The target is a DUF6894 domain-containing protein from Bosea sp. Leaf344, and the sequence shown may be just one domain of it. The binding site combines a helical stretch, running from Ala27 to Asp42, with neighbouring strands and loops that carry Phe6, Thr8, Asp16, Leu20 and Leu22.

Target sequence: MTRYYFDTGDQAAAPDEDGLDLEDSEAALRAALAALPDMLRDRDVASVREELAITVRDEAGPLFLTTVKLLARDR

The binder is a nanobody of 118 residues, numbered sequentially along the chain, with binding loops called CDR1, CDR2 and CDR3.

Starting sequence: QVQLVESGGGLVQPGGSLRLSCAASGFTHNSYLVNWYRQVPGQGLEWVTSISSGGSALYADSVKGRFTVSRDNPKSTVSLQMNSLKPEDTGVYYCMALYFSSPVRKHWGQGTQVTVSS

Here is the predicted structure of the unmutated complex.
Amino acid sequence: MTRYYFDTGDQAAAPDEDGLDLEDSEAALRAALAALPDMLRDRDVASVREELAITVRDEAGPLFLTTVKLLARDR
Amino acid sequence: QVQLVESGGGLVQPGGSLRLSCAASGFTHNSYLVNWYRQVPGQGLEWVTSISSGGSALYADSVKGRFTVSRDNPKSTVSLQMNSLKPEDTGVYYCMALYFSSPVRKHWGQGTQVTVSS
Repeated sequence: MTRYYFDTGDQAAAPDEDGLDLEDSEAALRAALAALPDMLRDRDVASVREELAITVRDEAGPLFLTTVKLLARDR
Repeated sequence: QVQLVESGGGLVQPGGSLRLSCAASGFTHNSYLVNWYRQVPGQGLEWVTSISSGGSALYADSVKGRFTVSRDNPKSTVSLQMNSLKPEDTGVYYCMALYFSSPVRKHWGQGTQVTVSS
């Protein structure tokens, strides 16, 4: 069991102060990857252009950046 | 308001089975990791199992092969099937949701008692 932190927002602007104990880094990565589609589905269309990101880190620092970004041609 | 409500606890003999349920309400989407913890008498809180919004499950070594966690997103429920129960499984079982907001937030249920006794 290792403590992992799920910082949300662009450049980890909303840090996770508590963390969660999980078996290994693969478990933490799977949790973040499973969350992104649901977060995207619930986004307001006006806000969907903002980067959706979860940074997974442990006590030693960042391990994974997971992100969804909409790139659209100008109208 | 977000609420998690556990149910299905009770008294069972060793070798028996129980099925716990965690019913979530007040969430606007399924972006939360559900965790089961137990508080064993005389010990601290112990992690038991986790299930992601996509259905990927993890188990503590002490329950692997005996417990199965499952999730029904349309019904906003998570179930914990506990088979081959042992006296060591006795405790108060809590579900906790890690909700992927900015920042992430933890929401706890009130707990349900499981007693495994001869």

All structures and binding outcomes here come from computation, and none has been measured. Each round is compared with the working design, the best so far, which at first is the starting nanobody.

Q: What happens in round 1, with serine 101 to isoleucine in CDR3?

A: Predicted affinity falls sharply. The binder's Ser101 hydrogen-bonds through its backbone to the target's Thr8, whereas the variant has no reliable docked position. Isoleucine keeps those backbone atoms, so the contact alone does not explain the loss.

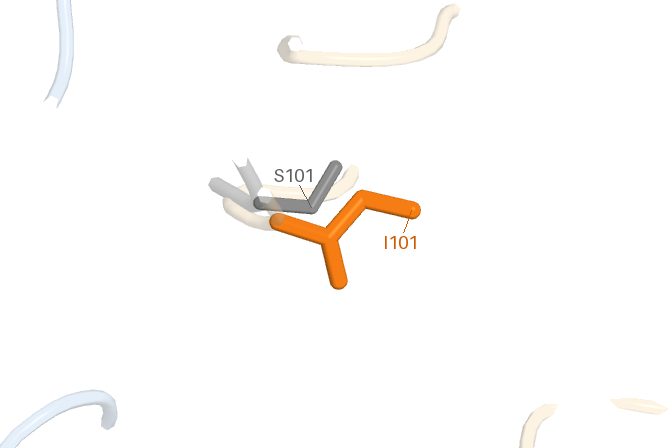
Serine 101 to isoleucine, with no target residue near enough to draw; close-ups show old side chains in gray, new ones in orange and target residues in blue. Dashes in these pictures mark polar contacts in a single prediction; the description keeps to bonds found in a majority of the models.

Q: How does round 2, serine 52 to valine in CDR2, fare?

A: The variant is predicted to bind much more weakly. Ser52 only grazes the target's Ala34, and with valine the model cannot place the binder confidently. A branched, nonpolar group may suit this spot poorly.

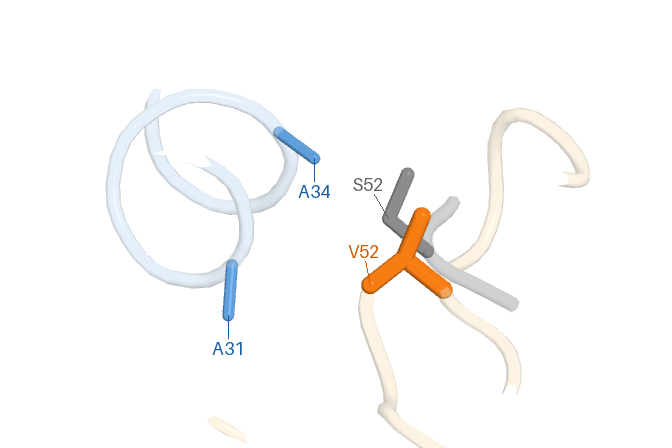
Serine 52 to valine, near the target's Ala31 and Ala34.

Q: What follows from round 3, leucine 33 to valine in CDR1?

A: A large predicted loss follows. Leu33 rests against the target's helical Ala31, and the variant's placement is uncertain. The shorter valine may fail to reach that small nonpolar side chain.

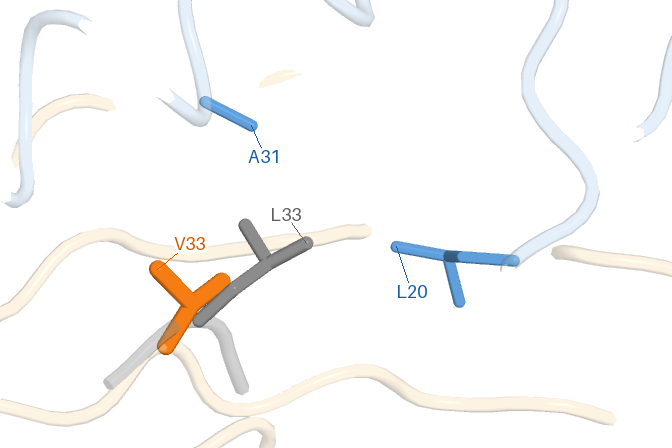
Leucine 33 to valine, with the target's Leu20 and Ala31.

Q: What about round 4, serine 56 to glutamate in CDR2?

A: It comes out far behind in the prediction. Ser56 just brushes the target's Arg30. Glutamate could in principle pair with arginine, but no dependable complex emerges.

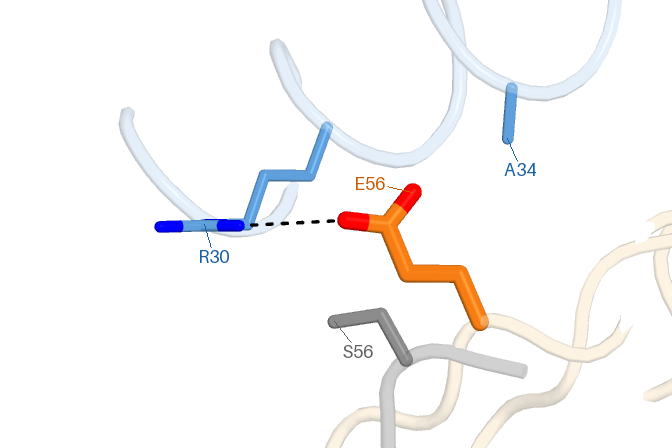
Serine 56 to glutamate, near the target's Arg30 and Ala34.

Q: Round 5 changes phenylalanine 100 to tyrosine in CDR3. What is the result?

A: Predicted affinity drops steeply. Phe100 nestles among the target's Phe6, Ala35, Met39 and Ile54, while the tyrosine variant finds no convincing fit. This nonpolar pocket probably offers an added hydroxyl neither room nor a partner.

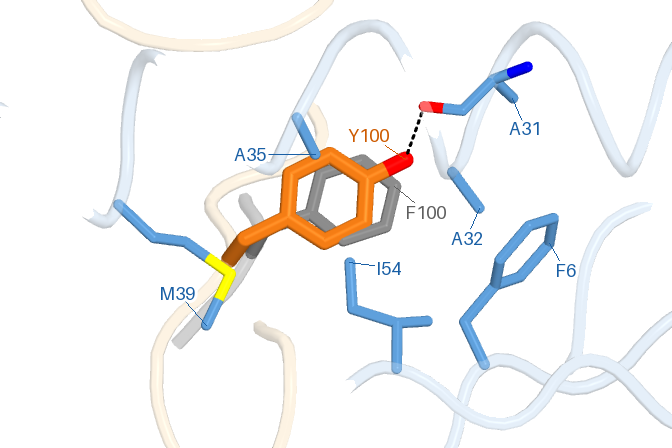
Phenylalanine 100 to tyrosine, among target residues including Phe6, Ala35, Met39 and Ile54.

Q: What does round 6, leucine 98 to histidine in CDR3, do?

A: It brings a large predicted loss. Leu98 lies against the target's Phe6, and the variant cannot be docked with confidence. A polar ring is plausibly a poor substitute on this greasy surface.

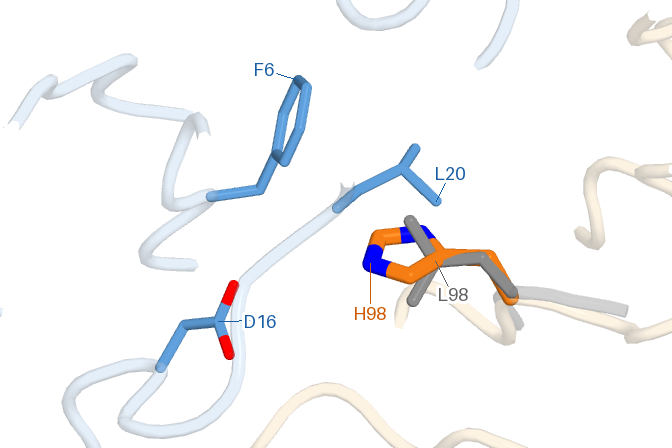
Leucine 98 to histidine, with the target's Phe6, Asp16 and Leu20.

Q: How does round 7, serine 56 to alanine, compare?

A: The variant is predicted to bind more weakly, and its position is unresolved. Since glutamate also lost ground, serine's hydroxyl may help shape CDR2; its faint contact with the target's Arg30 explains little.

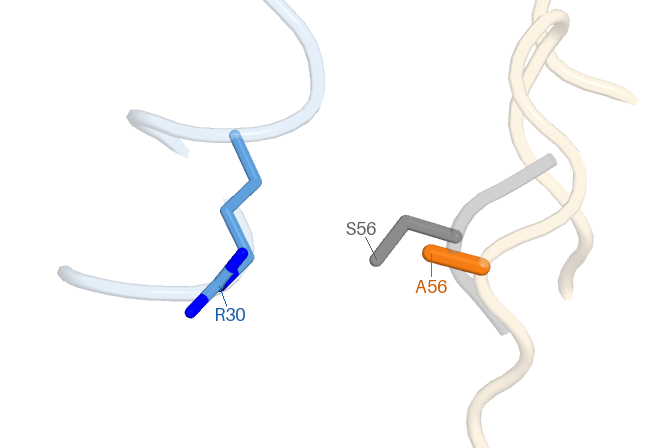
Serine 56 to alanine, beside the target's Arg30.

Q: What comes of round 8, leucine 33 to phenylalanine?

A: It comes out behind in the prediction. No trustworthy arrangement replaces Leu33's packing on the target's Ala31. With both a smaller and a larger side chain losing, shape seems to matter in the starting design.

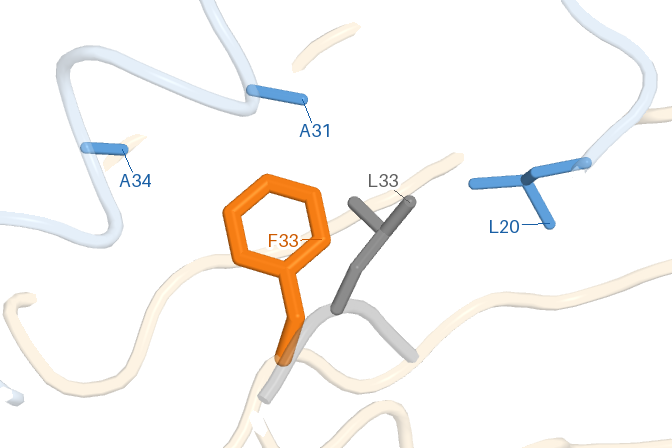
Leucine 33 to phenylalanine, with the target's Leu20, Ala31 and Ala34.

Q: What happens in round 9, with phenylalanine 100 to arginine?

A: Predicted binding is far weaker, with no well-defined complex. Burying a charge where Phe100 meets the target's Phe6 and Ile54 is likely costly. Like tyrosine, arginine suggests that this pocket resists polar groups. None of the replacements so far is kept.

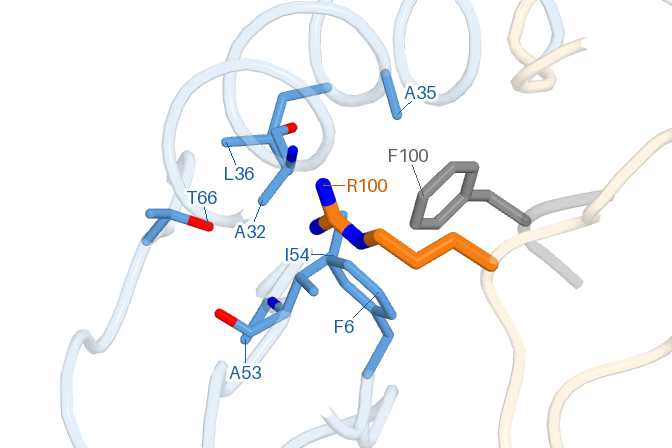
Phenylalanine 100 to arginine, laid onto the earlier design's pose, with target residues including Phe6, Ala35 and Ile54.

Q: How does round 10, histidine 29 to lysine in CDR1, fare?

A: Predicted affinity rises sharply, and Lys29 enters the working design. His29 both touched and hydrogen-bonded to the target's Asp42; lysine keeps only the packing. However, the binder's Asn30 gains hydrogen bonds to Asp42 and its Ser31 meets the target's Met39, while its Leu98 leaves Phe6. A positive charge near the acidic end of the helix may help CDR1 settle there.

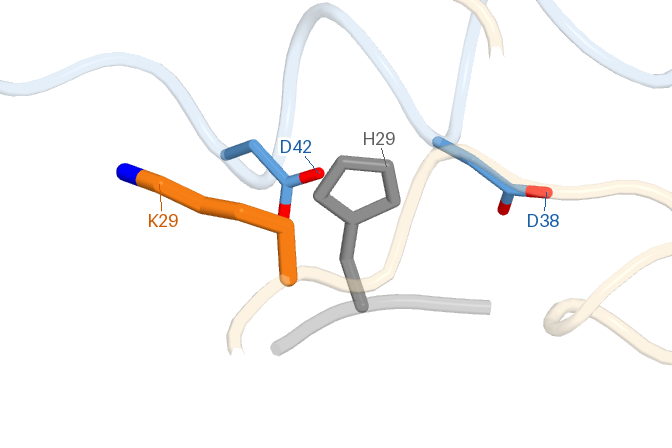
Histidine 29 to lysine, with the target's Asp38 and Asp42.

Q: What about round 11, asparagine 35 to methionine in CDR1?

A: The variant is predicted to bind more tightly and is carried forward. Asn35 had no lasting target contact, but methionine reaches the target's Leu22, a natural partner for its flexible, nonpolar chain. The binder's Lys106 also trades a hydrogen bond to Gly19 for a salt bridge with Asp16 and packing on Gly19 and Leu20. The binder's Asn30 loses a hydrogen bond to Asp42.

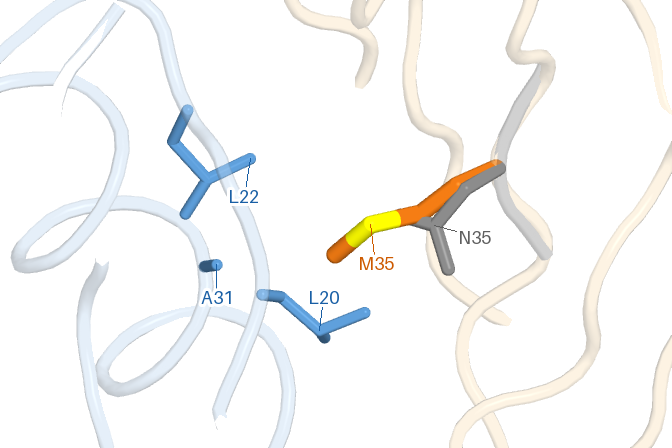
Asparagine 35 to methionine, with the target's Leu20, Leu22 and Ala31.

Q: What does round 12, serine 31 to threonine in CDR1, do?

A: The prediction is about level, so serine stays. Threonine keeps the packing on the target's Asp38 and Asp42 and one hydrogen bond to Asp42, but gives up the backbone bond and the Met39 contact. The binder's Leu33 gains Ala35, while a few contacts elsewhere lapse.

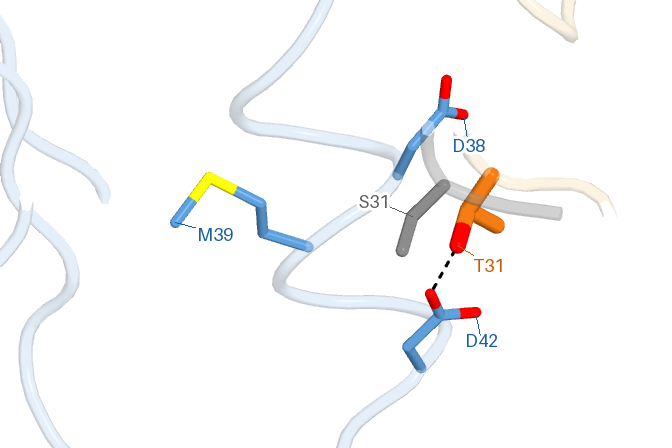
Serine 31 to threonine, with the target's Asp38, Met39 and Asp42.

Q: Round 13 changes asparagine 30 to proline in CDR1. What is the result?

A: Predicted affinity hardly moves, and proline is not adopted. Asn30 by now only skims the target's Asp42, and proline makes no persistent contact, so this side chain seems to contribute little.

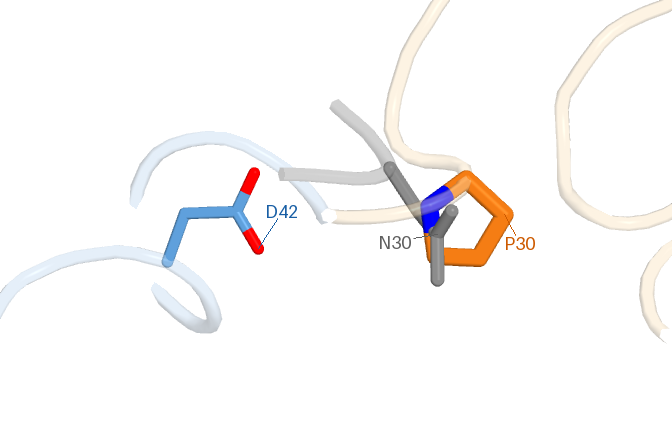
Asparagine 30 to proline, near the target's Asp42.

Q: How does round 14 fare, pairing leucine 33 to tyrosine with serine 53 to threonine?

A: The pair roughly ties in the prediction and is set aside. In CDR1, Tyr33 covers the target's Ala34 as well as Ala31. In CDR2, Thr53 keeps a side-chain hydrogen bond to Asp38 but loses the backbone one. Their separate effects are unknown, though a ring at position 33 is evidently tolerated in this setting.

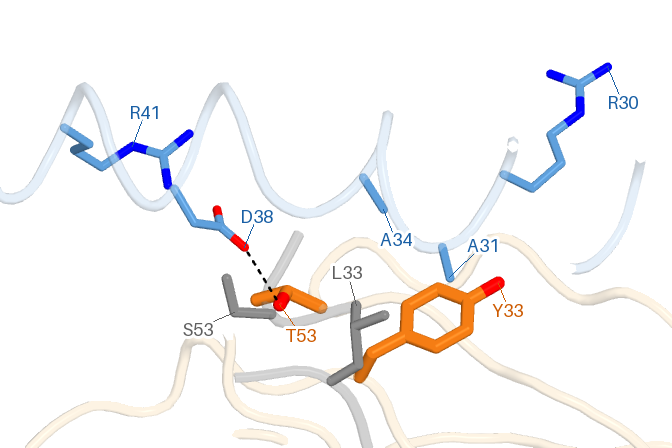
Leucine 33 to tyrosine and serine 53 to threonine, with target residues including Ala31, Ala34 and Asp38.

Q: What follows from round 15, serine 101 to glutamate?

A: Predicted binding is essentially unchanged, and serine remains. The backbone hydrogen bond to the target's Thr8 survives. Isoleucine's earlier loss might therefore reflect its branching or greasiness, although it was tried in a different working design.

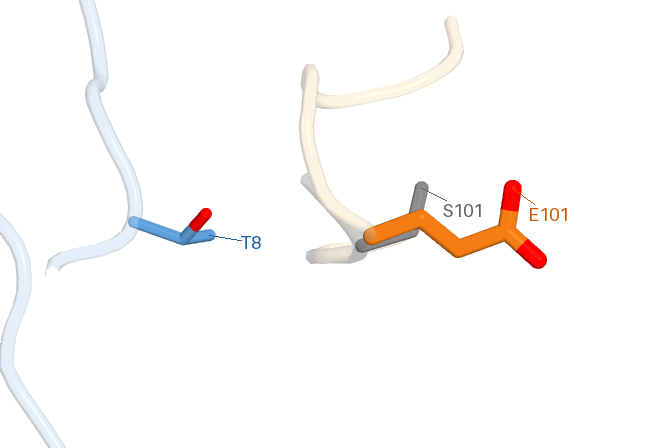
Serine 101 to glutamate, beside the target's Thr8.

Q: What happens in round 16, with serine 102 to tyrosine in CDR3?

A: This is a predicted gain, and Tyr102 joins the working design. Serine scarcely reached the target's Thr8 and Ala14, whereas the ring lies against Thr8, Gly9 and Met39. Covering this surface between strand and helix apparently outweighs a few contacts lost elsewhere.

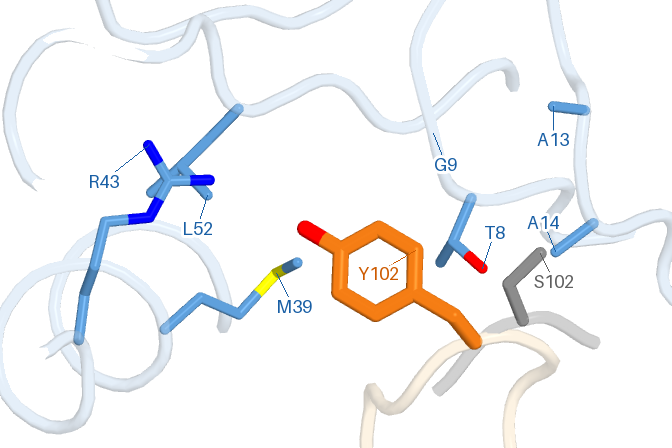
Serine 102 to tyrosine, with target residues including Thr8, Gly9, Ala14 and Met39.

Q: What comes of round 17, serine 31 to threonine together with tyrosine 99 to lysine?

A: The pair comes out ahead in the prediction, and both are kept. In CDR3, Tyr99 hardly met the target's Asp42, but Lys99 forms a salt bridge with it. Thr31 retains serine's contacts and adds packing on Asp42, while the binder's Lys29 loses its own. Threonine alone was neutral earlier, which hints at the salt bridge as the cause, but lysine was never tried alone.

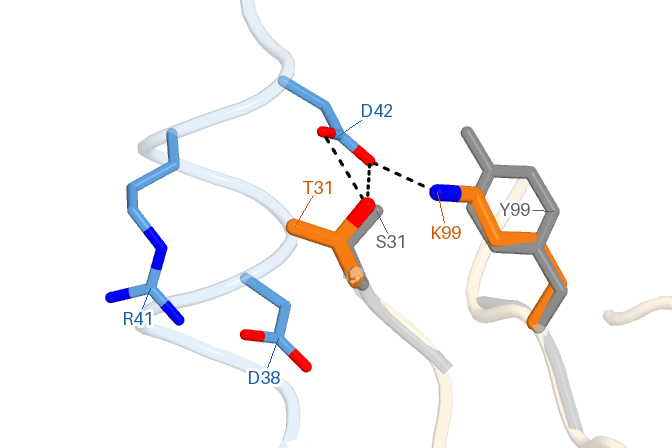
Serine 31 to threonine and tyrosine 99 to lysine, with the target's Asp38, Arg41 and Asp42.

The best design overall carries Lys29, Thr31, Met35, Lys99 and Tyr102. It is predicted to bind far more tightly than the starting nanobody, with a confidently modelled interface.

Final sequence: QVQLVESGGGLVQPGGSLRLSCAASGFTKNTYLVMWYRQVPGQGLEWVTSISSGGSALYADSVKGRFTVSRDNPKSTVSLQMNSLKPEDTGVYYCMALKFSYPVRKHWGQGTQVTVSS

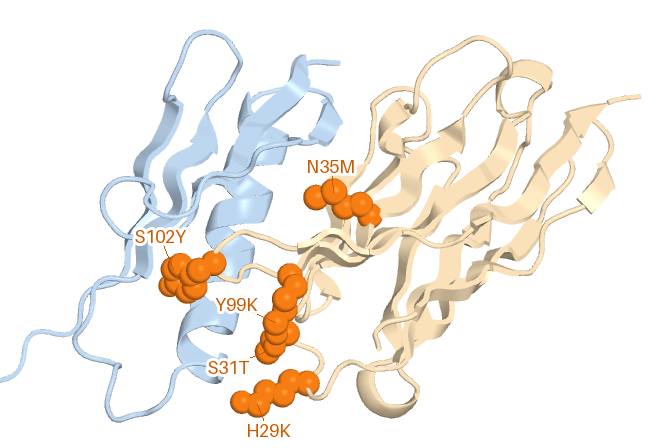
The whole final complex, with the target in pale blue, the binder in pale orange and side chains that differ from the start as orange spheres.

The predictions favor a nonpolar centre: binder Phe100 in the pocket formed by the target's Phe6, Ala35, Met39 and Ile54, flanked by Leu33 on the helix, Met35 on Leu22, Leu98 on Leu20 and Tyr102 over Thr8 and Gly9. Around it, they favor positive charges facing the target's acids. In the final model, binder Lys29 and Lys99 both form salt bridges with Asp42, and Lys106 forms one with Asp16. Small hydroxyl-bearing side chains at binder positions 31 and 53 supply hydrogen bonds to Asp42 and Asp38.

The predictions argue against polar or charged groups at binder position 100, histidine at 98, valine or phenylalanine at 33, valine at 52, isoleucine at 101, and glutamate or alanine at 56. These cautions all come from the starting design, and the variants had no dependable modelled complex, so their structural causes remain inferences.